# Nanobody replacements at a mixed aromatic and charged face of TusB

This site on TusB, a sulfurtransferase complex subunit from Simiduia, poses a problem of mixed chemistry. Aromatic and aliphatic side chains from helices and strands form a broad nonpolar surface, with acidic and basic groups around it. A nanobody has to cover the former without stranding the latter away from water or a partner.

Target sequence: MTTLHIVSKSLANADVQIALVTAQKKDAIVLIGDAVYALFDKSTIETKAKIFALSPDLNARGLDISTDTIQTIVELVDYAGFVKLTESHHPIVSWY

Starting nanobody: EVQLVESGGGLVQPGGSLRLSCAASGRIDSDAYMGWFRQAPGQEREFVALIRWGSGRTDYSDSAKGRFTISRDNAKNTVYLQMNSLKPEDTGVYFCAAFQFSPRFALYWGQGTQVTVSS

Predicted starting complex, target first:
């Protein structure tokens, strides 16, 4: 199973946390919208899945992780990269 | 479901302008993004511009900034791309895209409209 989880709501949400802890190594999680703030609270990010964040949404909020150790566990993607994620994973689950 | 229909492509000389339109049939949510990607022969599809449907917030690729302007008309369910100062490297098929997130994720593509910039 190669599920993509698109998360735009708070990672403190219980359903999102269940998705994070049950996700497998082949799965991906992409943080968009206000969910990108989670990159500044590592305690909410516990998962086996690869974690991505939409860089335009970081930029829109004035957020910069270039000097943060979180970069070792998250990959930034632009809009074209986001499209590629949606094309390479199935099913797609949206946390909105 | 959403269907996207592009128009406005064509042949233009370097330095010229074109205006692309993309009409959406069906409901577009306020949290959706709509906009444009392009693909030149032998190249990967690349991001050009997106607009958040409700708020009107725009994002542009580096190659589009300063030359292209994306806009929308909510009443007509239409997004526009005004392309100025066109260059040969802007040549390609321009695809309209719509990203919907609720109640579940869906990505819609138009059929594409050809833009050719040649001297």
């Amino acid at each position: 199973m190669t599920t993509l989880h698109i998360v735009s709501k708070s990672l403190a949400n219980a359903d999102v946390q269940i998705a994070l802890v049950t996700a497998q190594k082949k799965d991906a999680i992409v943080l968009i919208g206000d969910a990108v703030y989670a990159l500044f609270d590592k305690s909410t990010i516990e998962t086996k899945a690869k974690i991505f964040a939409l860089s335009p949404d970081l930029n829109a909020r004035g957020l910069d992780i270039s000097t943060d150790t979180i970069q070792t566990i998250v990959e930034l993607v632009d809009y074209a990269g986001f499209v590629k994620l949606t094309e390479s994973h199935h099913p797609i689950v949206s946390w909105y | 479901e959403v269907q996207l229909v592009e128009s406005g492509g064509g042949l233009v000389q370097p330095g010229g302008s074109l205006r692309l339109s993309c009409a959406a049939s069906g409901r577009i949510d306020s949290d959706a993004y709509m906009g444009w990607f392009r693909q030149a022969p032998g190249q990967e599809r690349e991001f050009v511009a997106l607009i958040r449907w409700g708020s009107g917030r725009t994002d542009y690729s580096d190659s589009a900034k300063g030359r292209f302007t994306i806009s929308r008309d909510n009443a007509k369910n239409t997004v526009y791309l005004q392309m100025n100062s066109l260059k040969p490297e802007d040549t390609g098929v321009y695809f309209c895209a719509a990203f919907q997130f609720s109640p579940r994720f869906a990505l819609y593509w138009g059929q594409g409209t050809q833009v050719t910039v040649s001297s």

Residues are numbered sequentially along each chain, with no antibody numbering scheme. All structures and binding outcomes here are computational estimates, and none has been measured.

In the starting model, the binder's CDR3 lays Phe99, Phe101 and Phe105 across a patch comprising target Ile6, Ile32, Phe82, Val83, Thr86 and Ile92. Binder Tyr33 and Arg57 engage target Asp57, while binder Phe37, Phe47, Leu50 and Asp59 surround target Tyr79. Framework Glu44 and Arg45 pair with target Lys84 and Glu87. Each round applies replacements to the template, the best design so far, and is judged against it.

## Round 1: Y33P/F99W/F105P/L107Y

Y33P/F99W/F105P/L107Y underperforms the starting design in silico and yields no reliable pose. The prolines remove the hydroxyl that bonds to target Asp57 and the ring that covers Ile6, Phe82, Thr86 and Ile92, while the other replacements add bulk near Val83. Any of these could be responsible.

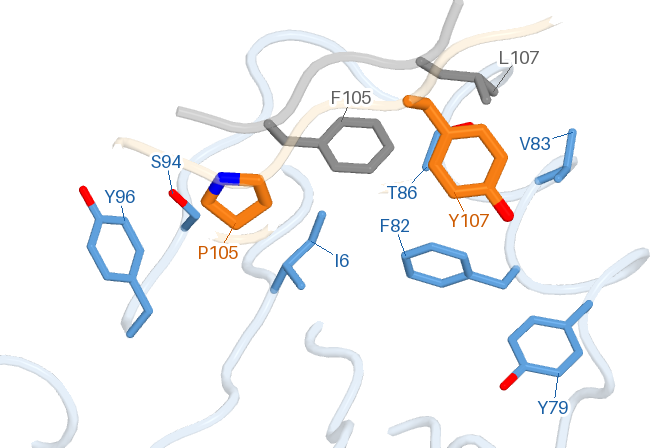
F105P and L107Y near target Ile6, Phe82, Val83 and Thr86, with old side chains in gray, new ones in orange and target residues in blue. Throughout, dashed lines are the polar contacts of just the one model drawn; the discussion ignores those that don't recur across predictions.

## Round 2: R52D/F99M

R52D/F99M scores far above the template and takes its place. Binder Met99 keeps the contact with target Phe82 but gives up Val83, and binder Phe101 now reaches Phe82 too. A flexible methionine may let the neighboring ring settle better. Position 52 has no steady contact before or after, yet its charge reversal could also contribute.

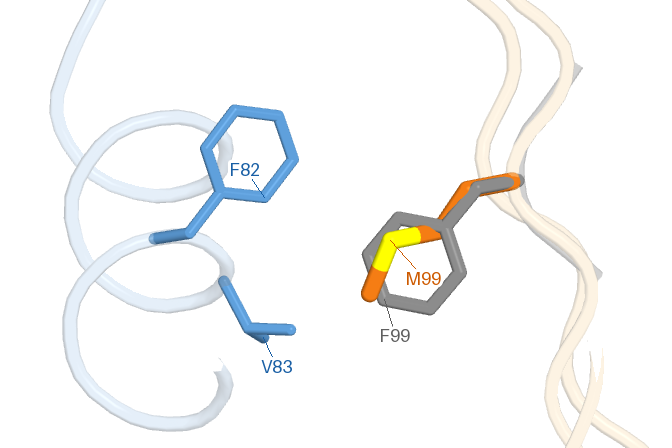
F99M beside target Phe82 and Val83.

## Round 3: Y33L/D59P

Y33L/D59P ranks level with the template, which stays. Binder Leu33 loses the hydrogen bond to target Asp57 and only grazes Tyr79. Binder Pro59 still rests against Tyr79 but cannot hydrogen-bond to it. Neither bond appears essential in this combination.

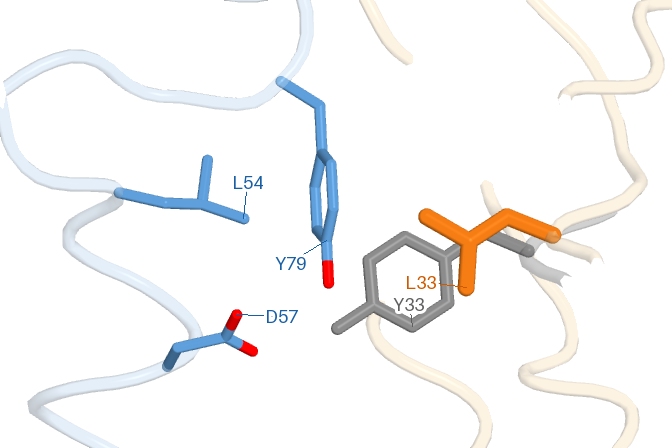
Y33L near target Leu54, Asp57 and Tyr79.

## Round 4: Y33P/R57E/M99L/F105W

Y33P/R57E/M99L/F105W is expected to reduce affinity sharply and is dropped. Binder Pro33 and Glu57 both lose their links to target Asp57, and an acid is a poor partner for another carboxylate. Binder Leu99 holds Phe82, and Trp105 adds a hydrogen bond to Ser94. However, the pose shifts, breaking the salt bridge from binder Glu44 to Lys84 and bringing binder Asp59 near the like-charged target Asp78.

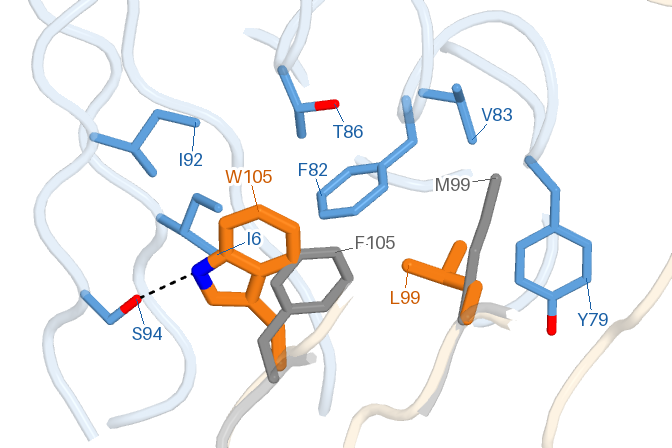
F105W and M99L near target Phe82, Thr86 and Ser94, with the old binder laid onto the new pose.

## Round 5: R57V/P103Y

R57V/P103Y ranks far lower, leaving the template unchanged. Short, neutral Val57 loses the arginine's salt bridge to target Asp57 and its contact with Ala60, and binder Asp59 stops hydrogen-bonding to Tyr79. Binder Tyr103 gains a backbone hydrogen bond to Tyr96, but an uncompensated target acid plausibly outweighs it.

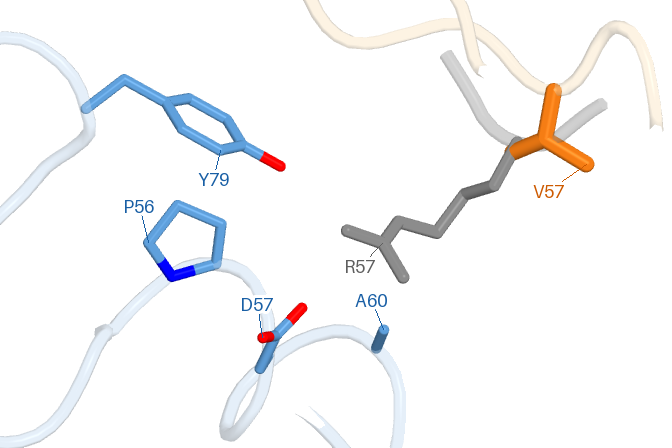
R57V near target Pro56, Asp57, Ala60 and Tyr79.

## Round 6: M34I/Q100F

M34I/Q100F outperforms the template in silico and is carried forward. Neither position touches the target steadily, before or after, so the contacts do not explain the gain. An effect on the binder's own packing or loop shape is possible.

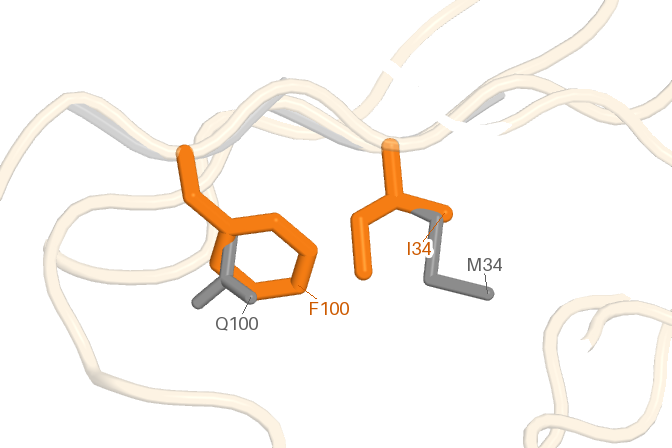
M34I and Q100F, with no target residue close enough to draw.

## Round 7: R57L/F105W

R57L/F105W scores far below the new template and is set aside. Here binder Arg57 pairs with target Asp57, touches Ala60 and hydrogen-bonds to Tyr79, despite lying near the like-charged target Arg61. Leucine keeps none of these contacts. Binder Trp105 covers the same residues as phenylalanine, so the arginine's loss is the more visible cause.

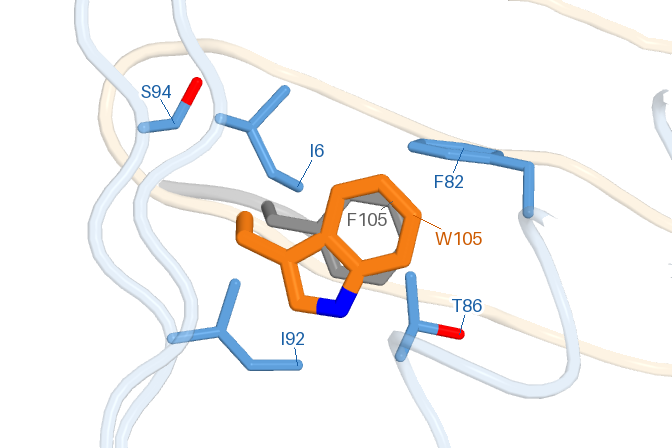
F105W among target Ile6, Phe82, Thr86, Ile92 and Ser94.

## Round 8: D59N/L107A

D59N/L107A underperforms heavily in silico and is not kept. Binder Asn59 stays against target Tyr79 without the hydrogen bond, and Ala107 loses leucine's light touch on Val83 and Thr86. Binder Tyr33 also lets go of Asp57, Phe37 of Ala80, and Arg57 of Ala60. Since round 3 tolerates losing the bond at position 59, this wider loosening is a likelier explanation.

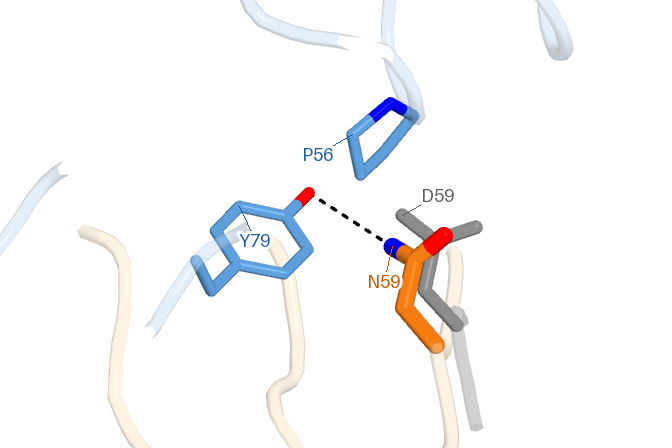
D59N beside target Pro56 and Tyr79.

## Round 9: R57T/F101Y/S102R/F105L

R57T/F101Y/S102R/F105L ranks far lower, with no dependable pose, and the template stands. The set removes the charged partner of target Asp57, adds a hydroxyl to the ring lying on Ile6 and Ile32, places a long cation where serine meets Tyr96, and shrinks the side chain on Ile92. These effects cannot be separated.

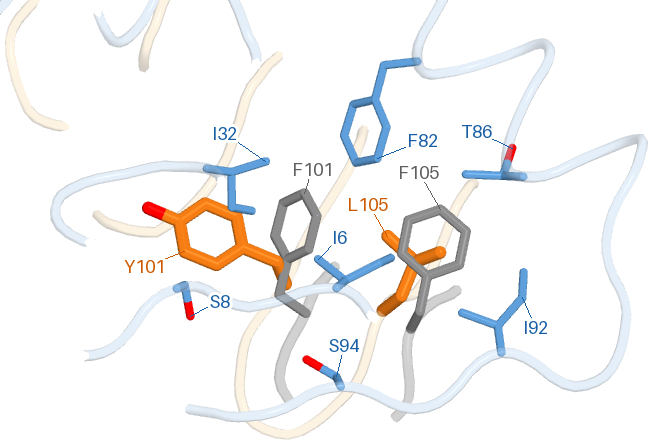
F105L and F101Y near target Ile6, Ile32, Phe82 and Ile92.

## Round 10: Y33F/L50F/F101P/P103D

Y33F/L50F/F101P/P103D falls far below the template in predicted ranking and is discarded. No convincing complex emerges. Proline at binder position 101 removes both an amide hydrogen, where the backbone bonds to target Ser94, and the ring on Ile6, Ile32 and Phe82. The missing hydroxyl at 33, added bulk beside Tyr79 and new charge near Tyr96 may also matter.

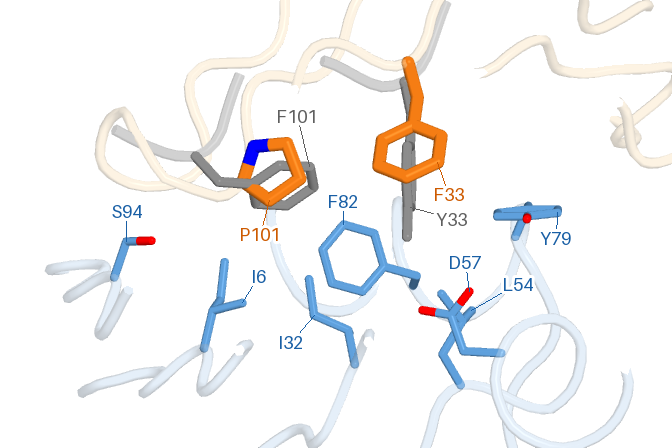
F101P and Y33F near target Ile32, Asp57, Tyr79 and Phe82, with the variant laid onto the earlier design's pose.

## Round 11: R57N/D59G/M99R/F101Y

R57N/D59G/M99R/F101Y is predicted to weaken binding greatly, so the template remains. The pose is again uncertain. The replacements strip away side chains that engage target Asp57 and Tyr79, while bringing a charge and a hydroxyl toward the nonpolar surface around Phe82, where burying them is probably costly.

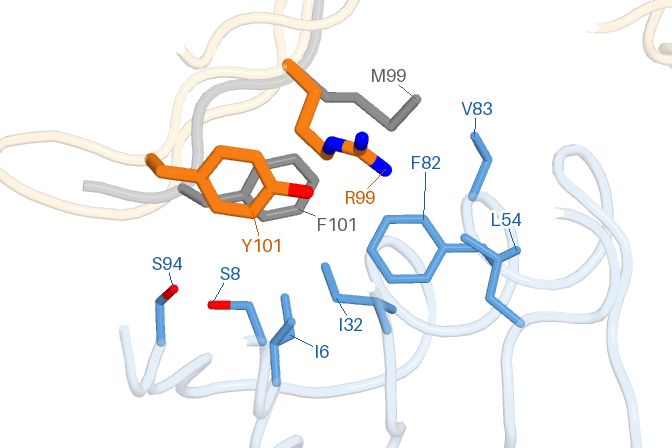
F101Y and M99R near target Ile6, Ile32, Phe82 and Val83, with the variant laid onto the earlier design's pose.

## Round 12: S102I/P103I

S102I/P103I scores about the same as the template and is not adopted. Binder Ile102 lies against target Tyr96 as serine does, Ile103 trades a glancing contact with Tyr96 for one with Ser94, and binder Asp31 picks up Tyr96. Extra hydrophobic bulk at this edge seems tolerated but unrewarded.

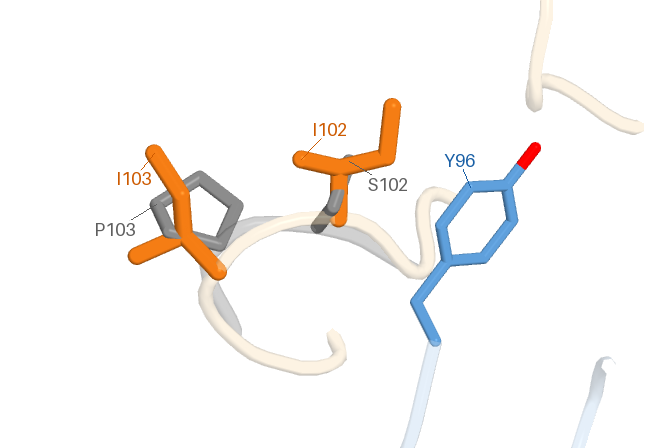
S102I and P103I beside target Tyr96.

## Round 13: R57L/F101M

R57L/F101M ranks much lower and is dropped. Binder Met101 preserves phenylalanine's contacts, including the backbone bond to target Ser94, whereas Leu57 gives up the salt bridge and merely brushes Ala60. Binder Asp52 now lies near target Asp57, suggesting repulsion with no arginine to offset it. Binder Asp59 also loses its bond to Tyr79, and Phe105 slips off Phe82.

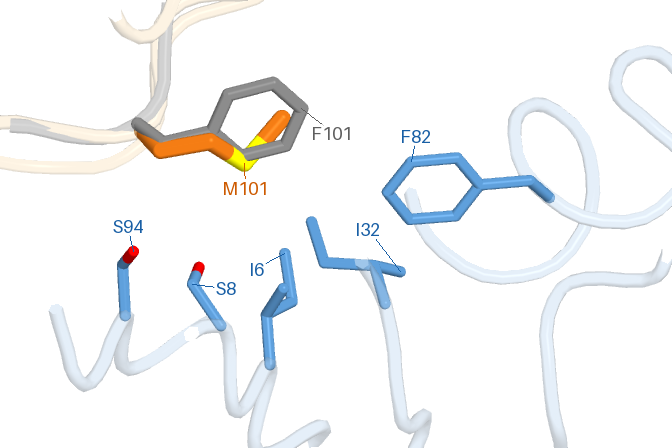
F101M among target Ile6, Ile32, Phe82 and Ser94.

## Round 14: F100Q/A106S

F100Q/A106S leaves the computed ranking essentially unchanged, and the template is retained. Neither position makes a steady target contact. Restoring glutamine at no evident cost hints that M34I matters more in round 6, although the accompanying A106S prevents a clean test.

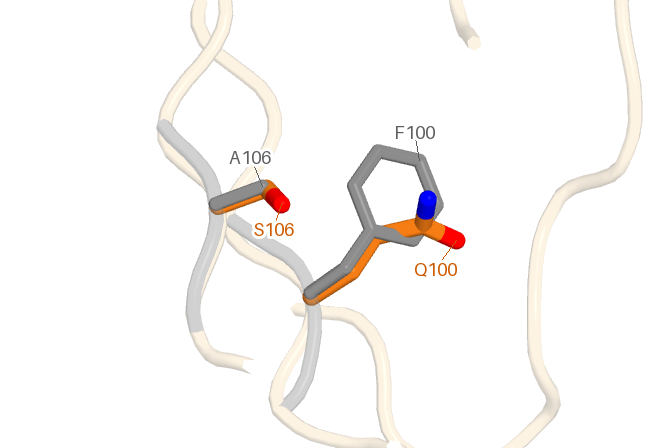
F100Q and A106S, with no target residue near enough to show.

## Round 15: Y33R/R57Y/F101M/F105Y

Y33R/R57Y/F101M/F105Y ties with the template in silico and does not displace it. Binder Tyr57 abandons the salt bridge and rests on target Asn59 and Ala60, but binder Arg33 takes over the pairing with Asp57 and hydrogen-bonds to Tyr79. This suggests that the target acid needs a cation, which can come from either position. Binder Met101 keeps Ile32 and Phe82 but not Ile6, while Tyr105 retains the ring's contacts and adds a hydrogen bond to Thr86.

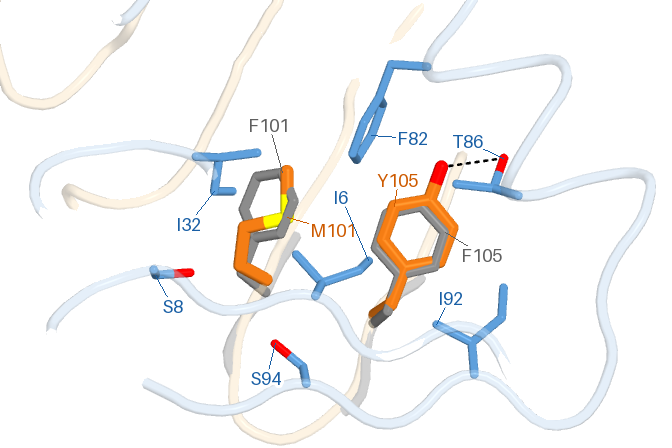
F105Y and F101M among target Ile6, Ile32, Phe82 and Thr86.

## Round 16: Y33P/D59K

Y33P/D59K scores well below the template, a large drop, and is rejected. Binder Pro33 loses both target Asp57 and Tyr79, and Lys59 touches Tyr79 without hydrogen-bonding. Although unchanged, binder Arg57 loses its salt bridge, perhaps displaced by the new positive charge nearby. Added contacts from binder Asp31 and Phe101 to Tyr96 do not make up the difference.

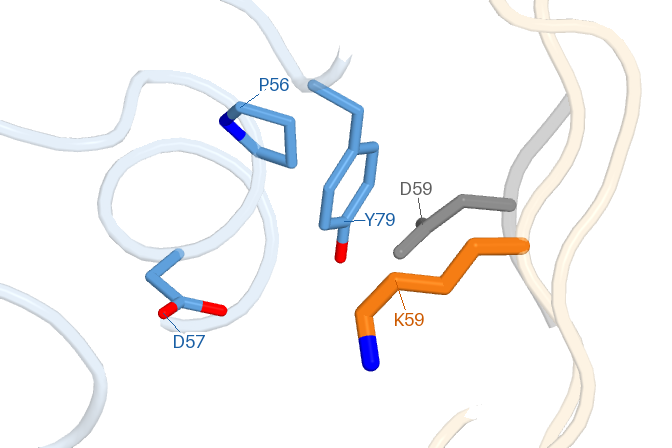
D59K near target Pro56, Asp57 and Tyr79.

## Round 17: S102L/F105L

S102L/F105L underperforms by a wide margin in silico and gives no trustworthy pose, so the template holds. Because round 12 accepts a similarly sized residue beside target Tyr96, suspicion falls mainly on binder position 105. Leucine may be too small to span Ile6, Phe82, Thr86 and Ile92 as a ring does.

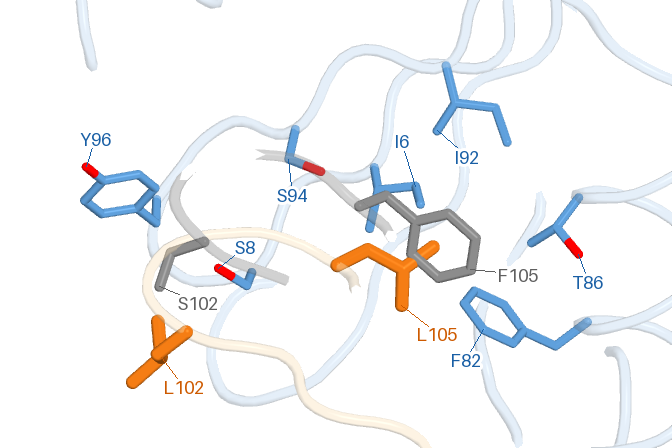
F105L and S102L near target Ile6, Phe82, Ile92 and Tyr96.

## Round 18: Y33G/L107T

Y33G/L107T is expected to reduce affinity substantially and is not kept. Binder Gly33 has no side chain for target Asp57 or Tyr79, and Thr107 withdraws from Val83 and Thr86. Binder Met99 reaches Tyr79, but Arg57 loses its hydrogen bond there and Phe37 leaves Ala80. As in round 8, shortening position 107 accompanies a large loss without being isolated as its cause.

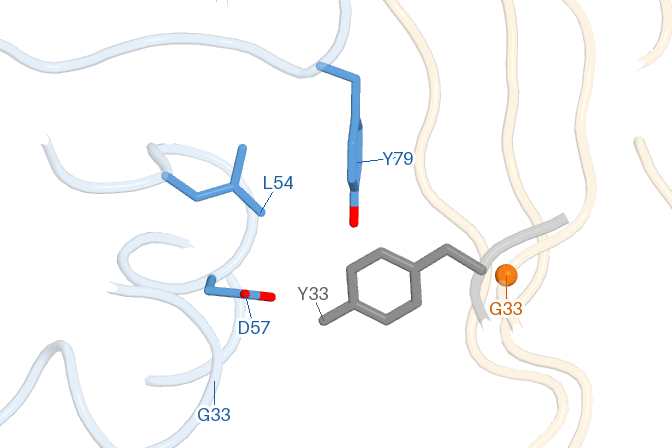
Y33G near target Leu54, Asp57 and Tyr79.

## Round 19: D31N/Y33R/F100L/S102G

D31N/Y33R/F100L/S102G ranks higher and becomes the template. Binder Arg33 upgrades tyrosine's hydrogen bond with target Asp57 to a salt bridge, alongside binder Arg57, and both bonds to and lies against Tyr79. Binder Asn31 packs and hydrogen-bonds with Tyr96, where aspartate has no steady contact. Gly102 leaves Tyr96 to binder Pro103 and takes over the backbone bond to Ser94 from Phe101, while Leu100 stays clear of the target. Binder Phe101 loses Ile6 and Asp59 its bond to Tyr79. Better charge pairing plausibly helps, but the credit belongs to the whole set.

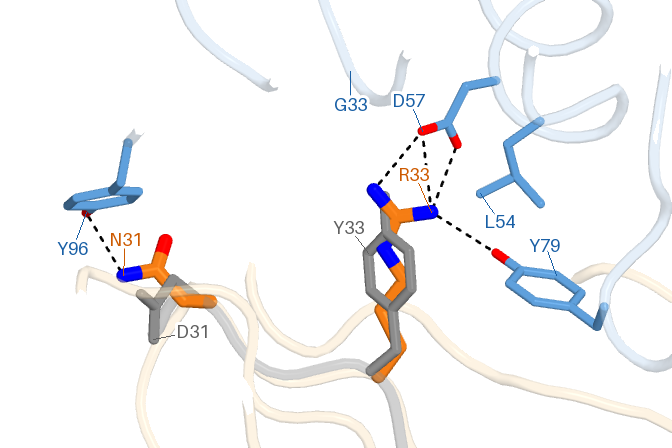
Y33R and D31N near target Asp57, Tyr79 and Tyr96.

## The resulting design

The best design carries D31N/Y33R/M34I/R52D/F99M/Q100L/S102G relative to the start. It ranks far higher than the starting nanobody, and its predicted interface is confident.

Final nanobody: EVQLVESGGGLVQPGGSLRLSCAASGRIDSNARIGWFRQAPGQEREFVALIDWGSGRTDYSDSAKGRFTISRDNAKNTVYLQMNSLKPEDTGVYFCAAMLFGPRFALYWGQGTQVTVSS

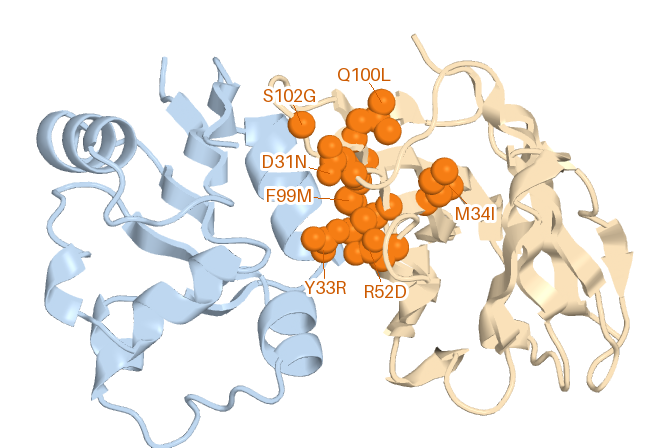
The final complex, with the target pale blue, the binder pale orange and side chains that differ from the start as orange spheres.

## What the predictions favor on this target

The predictions favor arginine facing target Asp57. Binder position 57 supplies it, position 33 can substitute, and the best design uses both. Every variant with arginine at neither position ranks far lower, though each has other replacements too.

The nonpolar patch appears to want an aromatic ring at binder position 105, with phenylalanine preferred and tyrosine tolerated. Phenylalanine or methionine suits position 101, and the favored designs have methionine at 99 against target Phe82. At the edge, binder Asn31 and Pro103 meet Tyr96, and the Gly102 backbone meets Ser94. Binder Phe37, Phe47, Leu50 and Trp109 cover Tyr79 and Val83, while Glu44 and Arg45 complement Lys84 and Glu87; apart from position 50, these go untested.

Combinations to avoid, by the same predictions, include proline or glycine at binder position 33, leucine or proline at 105, a shortened side chain at 107, and arginine at 99 or tyrosine at 101, which bring polar groups toward the nonpolar patch.